The target is the cell wall protein PhiA from Hypocreales.

Target sequence: MKFSAAVSSIFLAGSAIAVPTTVQTDKPQTFDVVAVKPSSPIQDFAVGAASRGLLLDLANQNATCEGENDQATFFIEGSKLFLYSDDKPQQIFVDRSGMGQGITGYVDEGSGFPRNSELEGWAINASGDLTFAGNDFLACPGSIEGAWRIWADAGVLQPGGSQGCVSFVAHTLPNDEPVSCHYS

Starting minibinder: NPLLDEADRTARTPAEYAAARERILDEAARRGAGNPRIQERLEGLRERGDRFGNRYEFLLFIRIMAIILAQ

Here is the predicted structure of the unmutated complex.
């Protein structure tokens, strides 16, 4: 057989490498998130992270980033959700207990988790939507700088004594050029 | 979409992001003429243009618009 240098024709084929570029297992598949709830006030709001919580339409995360970024980028590893960082990714937890009511937050690497934390159950479904335990999310208005706080579904319609909460689908947008951040 | 690709390739300053957002929103509004749900969505994005003011945020805007324009 000849890989016939004269004919670059098999080229490229041998470059099966180019075809399976999505098999870069040492690089996380990172994504941003926007809220989908047609005709709601939160439609197309981006997810950000600040003050140990996740929020929609936050103007300033006050994160420490390697570039300007006021939106959050995530990745999933083994059904666990993380905020992207090239060093020490911060991990998302959920508390669906009676006291937690679906609170969703994050912690620094190595710091441990609040009582009743759930860490696993994160997935992107066939529609490209982020879910926790197969469920969508709630957004509750009137948080930091008027942003909406995100809660996981725990069967509580107005968690934390909130009013005006809206259910939404967390649609993922792949981001192959993520900015490394440490969120506040 | 050639309009989105050109904007991604060329816009680099806050003023250029703002101008590109306006061109893209205007094109989407033309394509979605007669669709009030699309017009409502576009107006929300236009009103919040300050949320897309740096390179990273502008690329998020581009990705949102790619979904809308593929409709």
């Amino acid at each position: 057989m000849k890989f016939s240098a004269a004919v670059s024709s098999i080229f490229l084929a041998g470059s099966a490498i180019a075809v399976p570029t999505t098999v870069q297992t040492d690089k996380p598949q990172t994504f941003d998130v926007v809220a989908v709830k047609p005709s709601s006030p939160i439609q197309d709001f981006a997810v950000g992270a600040a003050s140990r919580g996740l929020l929609l339409d936050l103007a300033n995360q006050n994160a420490t980033c390697e570039g300007e970024n006021d939106q959050a980028t995530f990745f999933i590893e083994g059904s666990k959700l993380f905020l992207y960082s090239d060093d020490k990714p911060q991990q998302i937890f959920v508390d669906r207990s009676g006291m937690g009511q679906g609170i969703t937050g994050y912690v620094d690497e190595g710091s441990g988790f609040p009582r009743n934390s759930e860490l696993e159950g994160w997935a992107i479904n066939a529609s490209g939507d982020l879910t926790f335990a197969g469920n969508d999310f709630l957004a509750c208005p009137g948080s930091i700088e008027g942003a909406w706080r995100i809660w996981a579904d725990a069967g509580v319609l107005q968690p934390g004594g909130s009013q005006g909460c809206v259910s939404f689908v967390a649609h993922t947008l792949p981001n192959d050029e993520p900015v490394s951040c440490h969120y506040s | 979409n050639p309009l989105l690709d050109e904007a991604d390739r060329t816009a680099r300053t806050p003023a250029e992001y703002a101008a590109a957002r306006e061109r893209i929103l205007d094109e989407a509004a033309r394509r979605g003429a007669g669709n009030p749900r699309i017009q409502e969505r576009l107006e929300g994005l236009r009103e919040r243009g300050d949320r897309f003011g740096n390179r990273y945020e502008f690329l998020l805007f581009i990705r949102i618009m790619a979904i809308i324009l593929a409709q």

All structures and binding outcomes described here are computed predictions, and none comes from an experiment.

What happens with Y56Q, in helix 4 of the starting binder?

Prediction: It greatly destabilizes the complex. Y56 hydrogen-bonds to target D32, T73 and N175 and rests against N69, P178 and V179. With glutamine, no reliable binding arrangement emerges, suggesting that this particular sequence depends on the tyrosine. The start remains the working design.

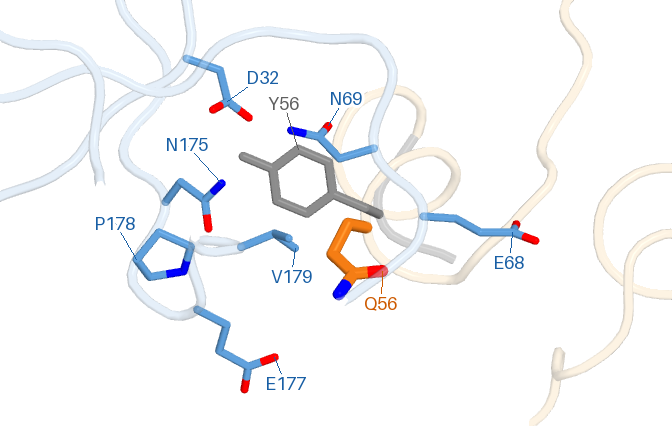
Y56Q overlaid on the earlier pose, with the old side chain gray, the new one orange and target residues, including D32, N69 and N175, blue. Each close-up shows one of several predicted models, with close polar atoms joined by dashes; the description keeps to bonds found in a majority of the models.

What about E57G, one position further along?

Prediction: The complex is greatly stabilized. Binder E57 puts a negative charge near target D70, whereas glycine only grazes that residue, so relief of repulsion is the likely cause. Binder N54 also gains a hydrogen bond to D70. This candidate becomes the working design.

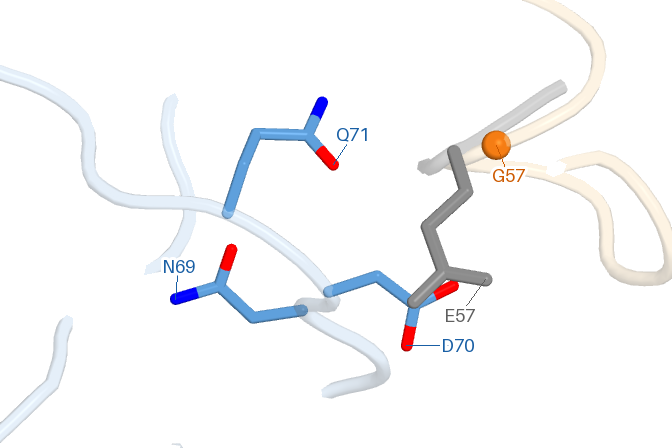
E57G beside target N69, D70 and Q71.

How does L45F, in binder helix 3, fare?

Prediction: Stability is essentially unchanged. Both side chains lie against target D44, and the ring finds no new partner. Binder Y56 gains a hydrogen bond to target D32, while binder E40 loses one to target S39. Leucine stays.

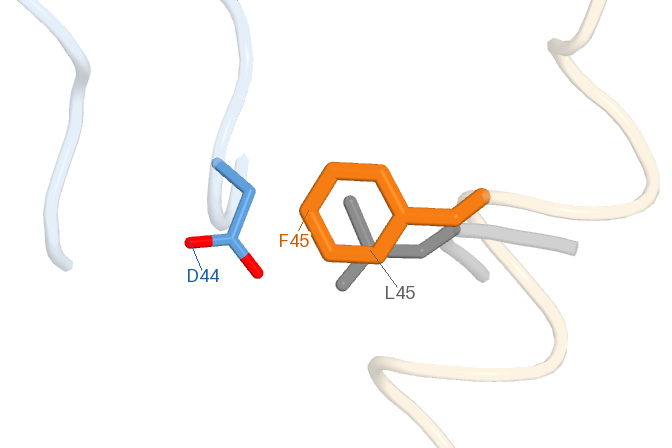
L45F beside target D44.

What does R51M do in the same helix?

Prediction: It strongly destabilizes the complex. Binder R51 forms a salt bridge with target D57, which uncharged methionine cannot replace. That loss probably explains why the candidate finds no convincing placement, and it is set aside.

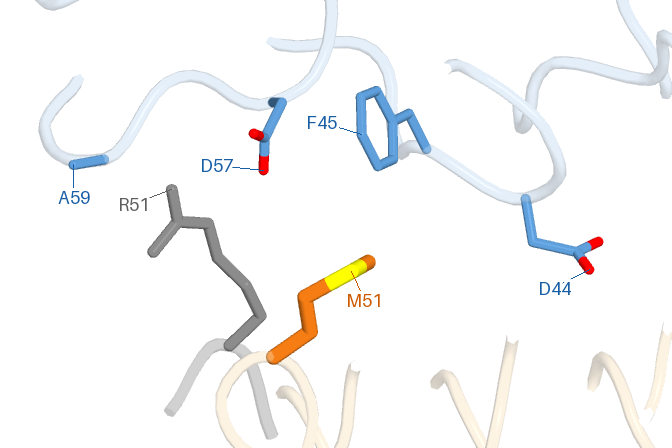
R51M with target D44, F45, D57 and A59.

What if L45F is paired with R48K, also in helix 3?

Prediction: The pair destabilizes the complex by a wide margin. Binder R48 lies against target F45 and forms a salt bridge with D57. Lysine keeps the packing but trades the bridge for a hydrogen bond to the target's Q43 backbone. Since L45F alone is neutral, R48K or its combination with the ring is the likely cause. Neither is kept.

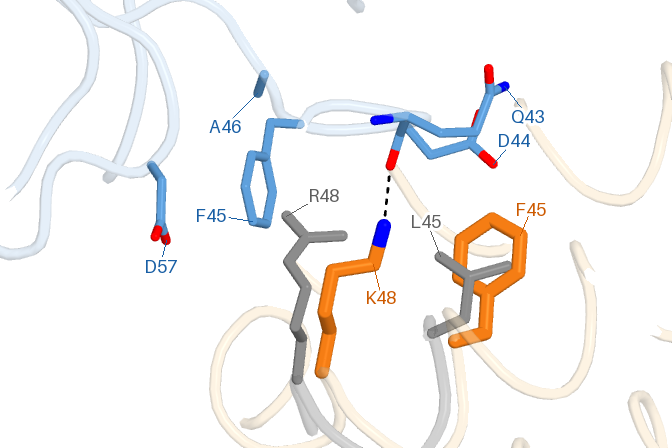
R48K and L45F with target Q43, D44, F45 and D57.

How does the binder respond to R51K in helix 3?

Prediction: The complex is about as stable as before. Lysine preserves the salt bridge to target D57. Set beside the methionine result, this suggests that positive charge matters more here than exact shape. The working design retains R51.

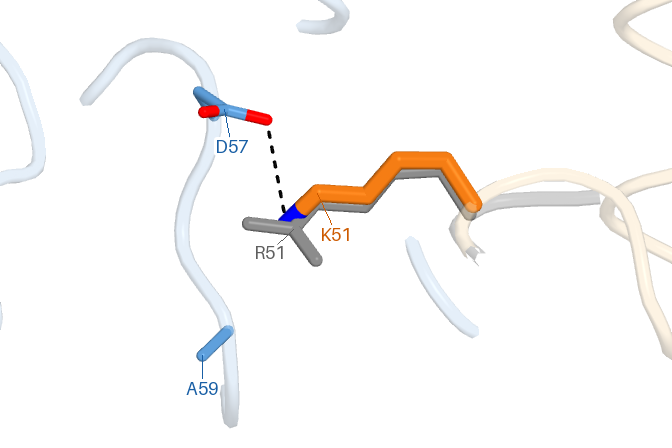
R51K near target D57 and A59.

What comes of combining G32H in helix 2 with Y56Q in helix 4?

Prediction: Together they stabilize the complex, and both enter the working design. Binder position 32 has no persistent target contact before or after. Q56 gives up tyrosine's hydrogen bond to target T73, keeps one to N175 and adds one to the E177 backbone, while binder R55 gains a salt bridge to E177.

Neither substitution can be credited alone. The contrast with the first candidate suggests that glutamine's effect depends on the rest of the binder, which now includes G57 and H32.

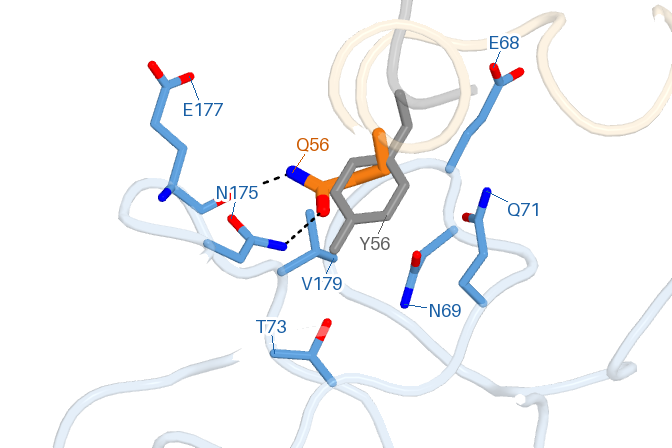
Y56Q among target N69, T73, N175, E177 and V179.

What is the effect of G57S in helix 4?

Prediction: Stability holds about level. Binder G57 only brushes target Q71, and serine touches D70 and Q71 just as lightly. A small neutral residue seems acceptable, consistent with charge being glutamate's drawback. Glycine is retained.

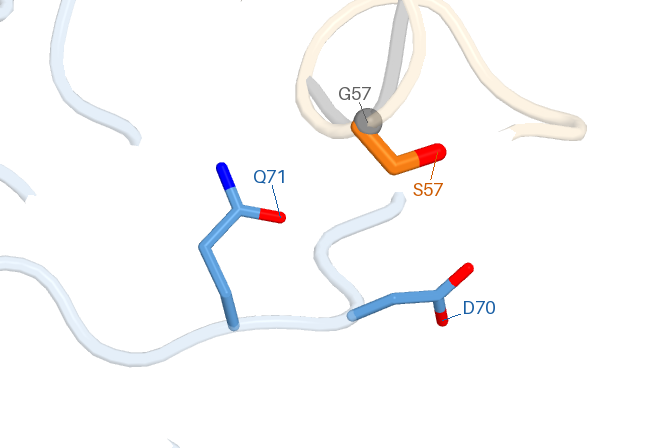
G57S beside target D70 and Q71.

And R63I, further along helix 4?

Prediction: The complex is severely destabilized. Binder R63 forms a salt bridge with target D32 and hydrogen-bonds to the backbone of L173 and P174. An isoleucine side chain can do neither, which may be why no dependable pose appears. Arginine stays.

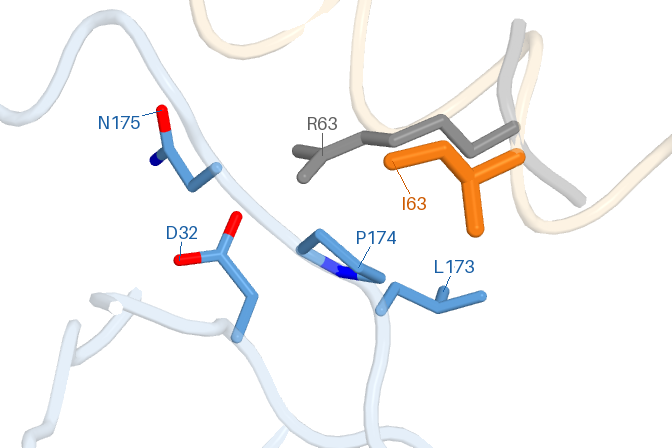
R63I overlaid on the earlier pose, near target D32, L173 and P174.

What happens when helix 4 takes both L60K and R63K?

Prediction: There is little net change in stability. K60 keeps leucine's packing against target V34 and Q71, reaches A46 and L173, and hydrogen-bonds to Q71. Binder K63 lacks the bridge to target D32 but still bonds to the P174 backbone, hinting that the bridge is dispensable. The pair is not adopted.

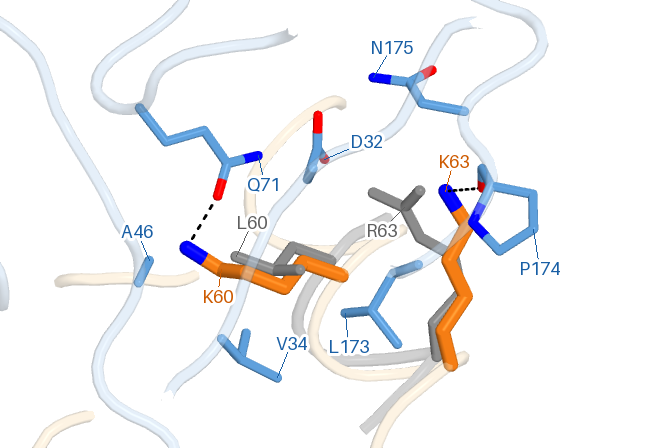
L60K and R63K with target D32, V34, Q71, L173 and P174.

How does R37P, in helix 3, turn out?

Prediction: It stabilizes the complex and joins the working design. Binder R37 only skims target S39, and proline makes no lasting target contact, so the contacts do not explain the gain. Proline restricts the backbone, which might favor a suitable local shape.

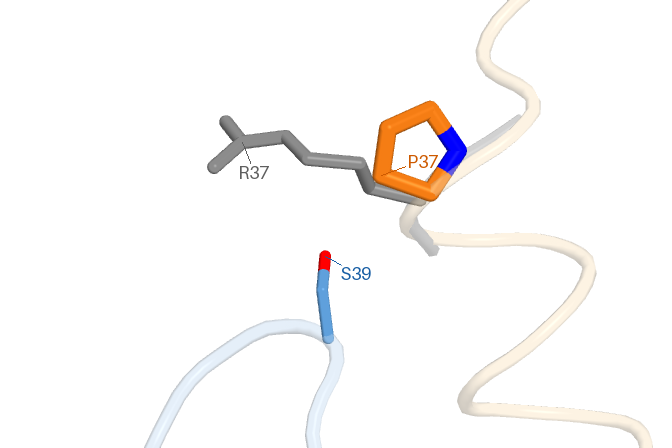
R37P with target S39.

What does R63V do in helix 4?

Prediction: It sharply destabilizes the complex and is dropped. In the working design, R63 rests on target L173 and hydrogen-bonds to the P174 backbone. Valine, like isoleucine, yields no reliable pose, plausibly because it lacks both reach and a side-chain hydrogen-bond donor.

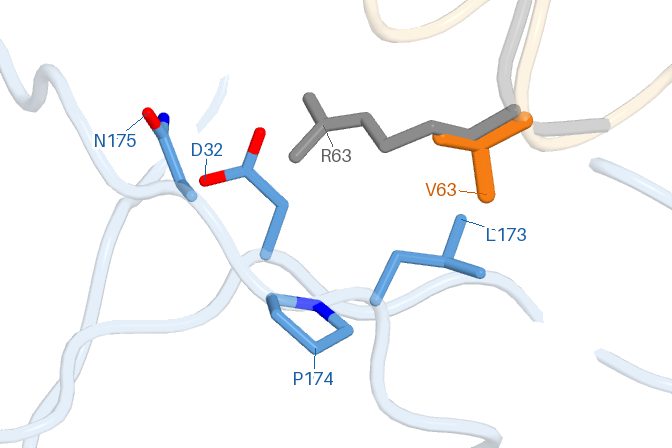
R63V overlaid on the earlier pose, near target L173 and P174.

What about L60R, a turn earlier in that helix?

Prediction: The complex is neither appreciably stabilized nor destabilized. Arginine keeps leucine's contacts with target V34 and Q71 and adds A46, while other contacts come and go. Its hydrocarbon stem, like lysine's, can apparently stand in for leucine. The binder keeps L60.

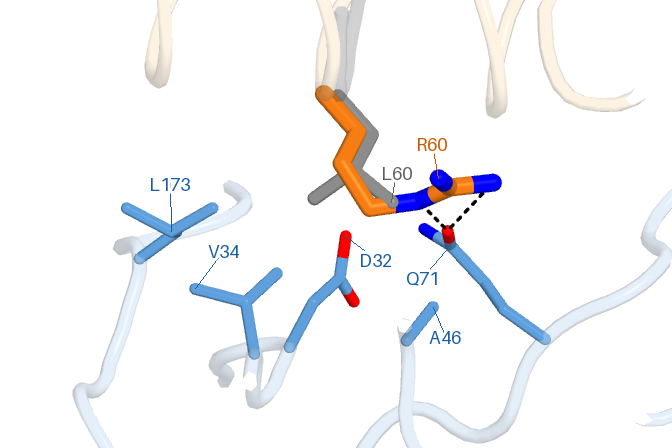
L60R with target V34, A46 and Q71.

How does a candidate with R41T and R51M, both in helix 3, fare?

Prediction: The complex is greatly destabilized. The two arginines' salt bridges to target D44 and D57 disappear, and the binder adopts a different pose. Its T41 now grazes target R52 and D108, and its M51 lies against target S51 and I144. R51M is already damaging alone, so the share due to R41T is unknown. Both are discarded.

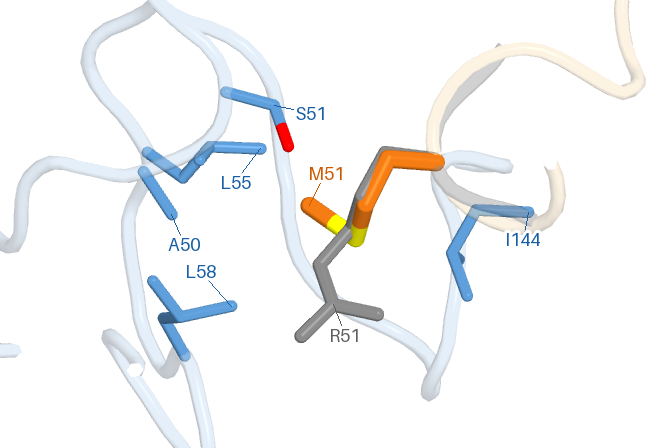
R51M with the old binder overlaid on the new pose, near target A50, S51 and I144.

What follows from R51F in helix 3 together with G57K in helix 4?

Prediction: This pair strongly destabilizes the complex. Binder F51 loses arginine's bridge to target D57 and its contact with A59, finding no steady replacement. Binder K57 leans on target D70 without forming a salt bridge. The lost charge at 51 is a plausible cause, though the two effects are not separated. The working design stands.

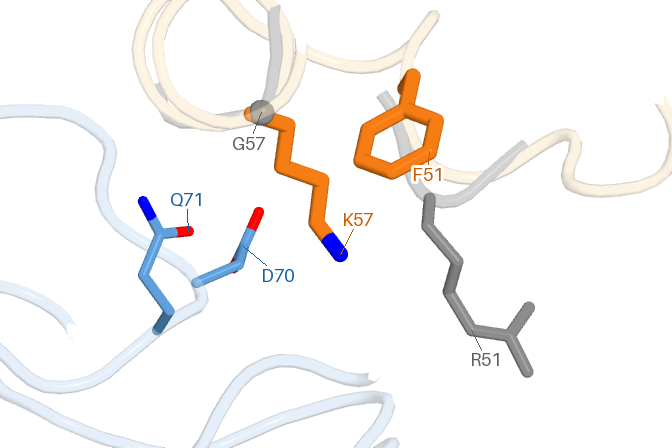
R51F and G57K with the old binder overlaid on the new pose, showing target D70 and Q71.

What if N54D, in the loop before helix 4, accompanies R63Q within that helix?

Prediction: The substitutions heavily destabilize the complex, and neither is kept. Binder N54 rests against target E68, and binder R63 engages target L173 and P174, but the candidate has no trustworthy pose. Aspartate may be repelled by the acidic target loop, and glutamine is shorter than arginine and uncharged. Either or both could be responsible.

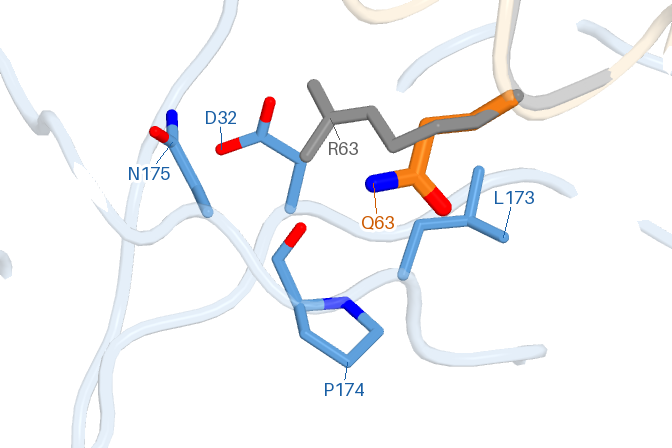
R63Q overlaid on the earlier pose, near target D32, L173 and P174.

The best design of the series carries G32H, R37P, Y56Q and E57G, and it is predicted to form a far more stable complex than the start.

Its sequence: NPLLDEADRTARTPAEYAAARERILDEAARRHAGNPPIQERLEGLRERGDRFGNRQGFLLFIRIMAIILAQ

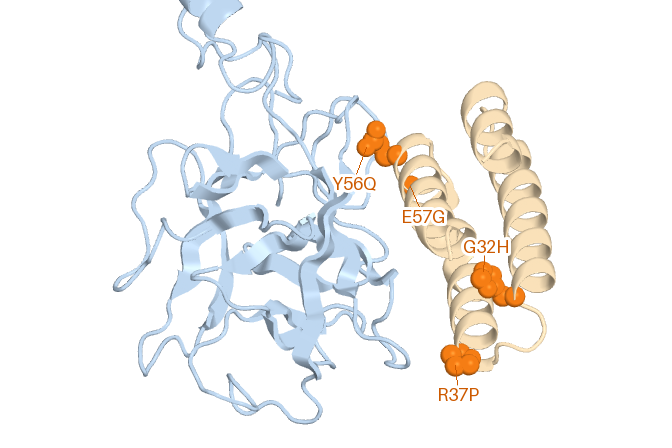
The whole final complex, with the target pale blue, the binder pale orange and the side chains that differ from the start as orange spheres.

What, then, does PhiA want from a binder? The predictions favor positive side chains on helix 3 facing the target's aspartates. Binder position 51 pairs with target D57 as either arginine or lysine, and binder R41 pairs with target D44. Position 48, against target F45, appears to prefer arginine, although neither 41 nor 48 is varied alone. Binder position 45 accepts leucine or phenylalanine.

On helix 4, they favor a long, positive hydrogen-bond donor at 63 that reaches the target's P174 backbone, and a small neutral residue at 57. Position 60 needs no particular charge, with leucine, lysine and arginine all covering target V34, which binder I64 also touches. Position 56 hydrogen-bonds to target N175 as tyrosine or glutamine, with glutamine favored only alongside binder G57 and H32. Proline is preferred to arginine at 37, despite making no steady contact.

The predictions argue against placing an acidic side chain beside target D70, removing the positive charge at binder position 51, or putting a short, branched hydrophobic residue at binder position 63.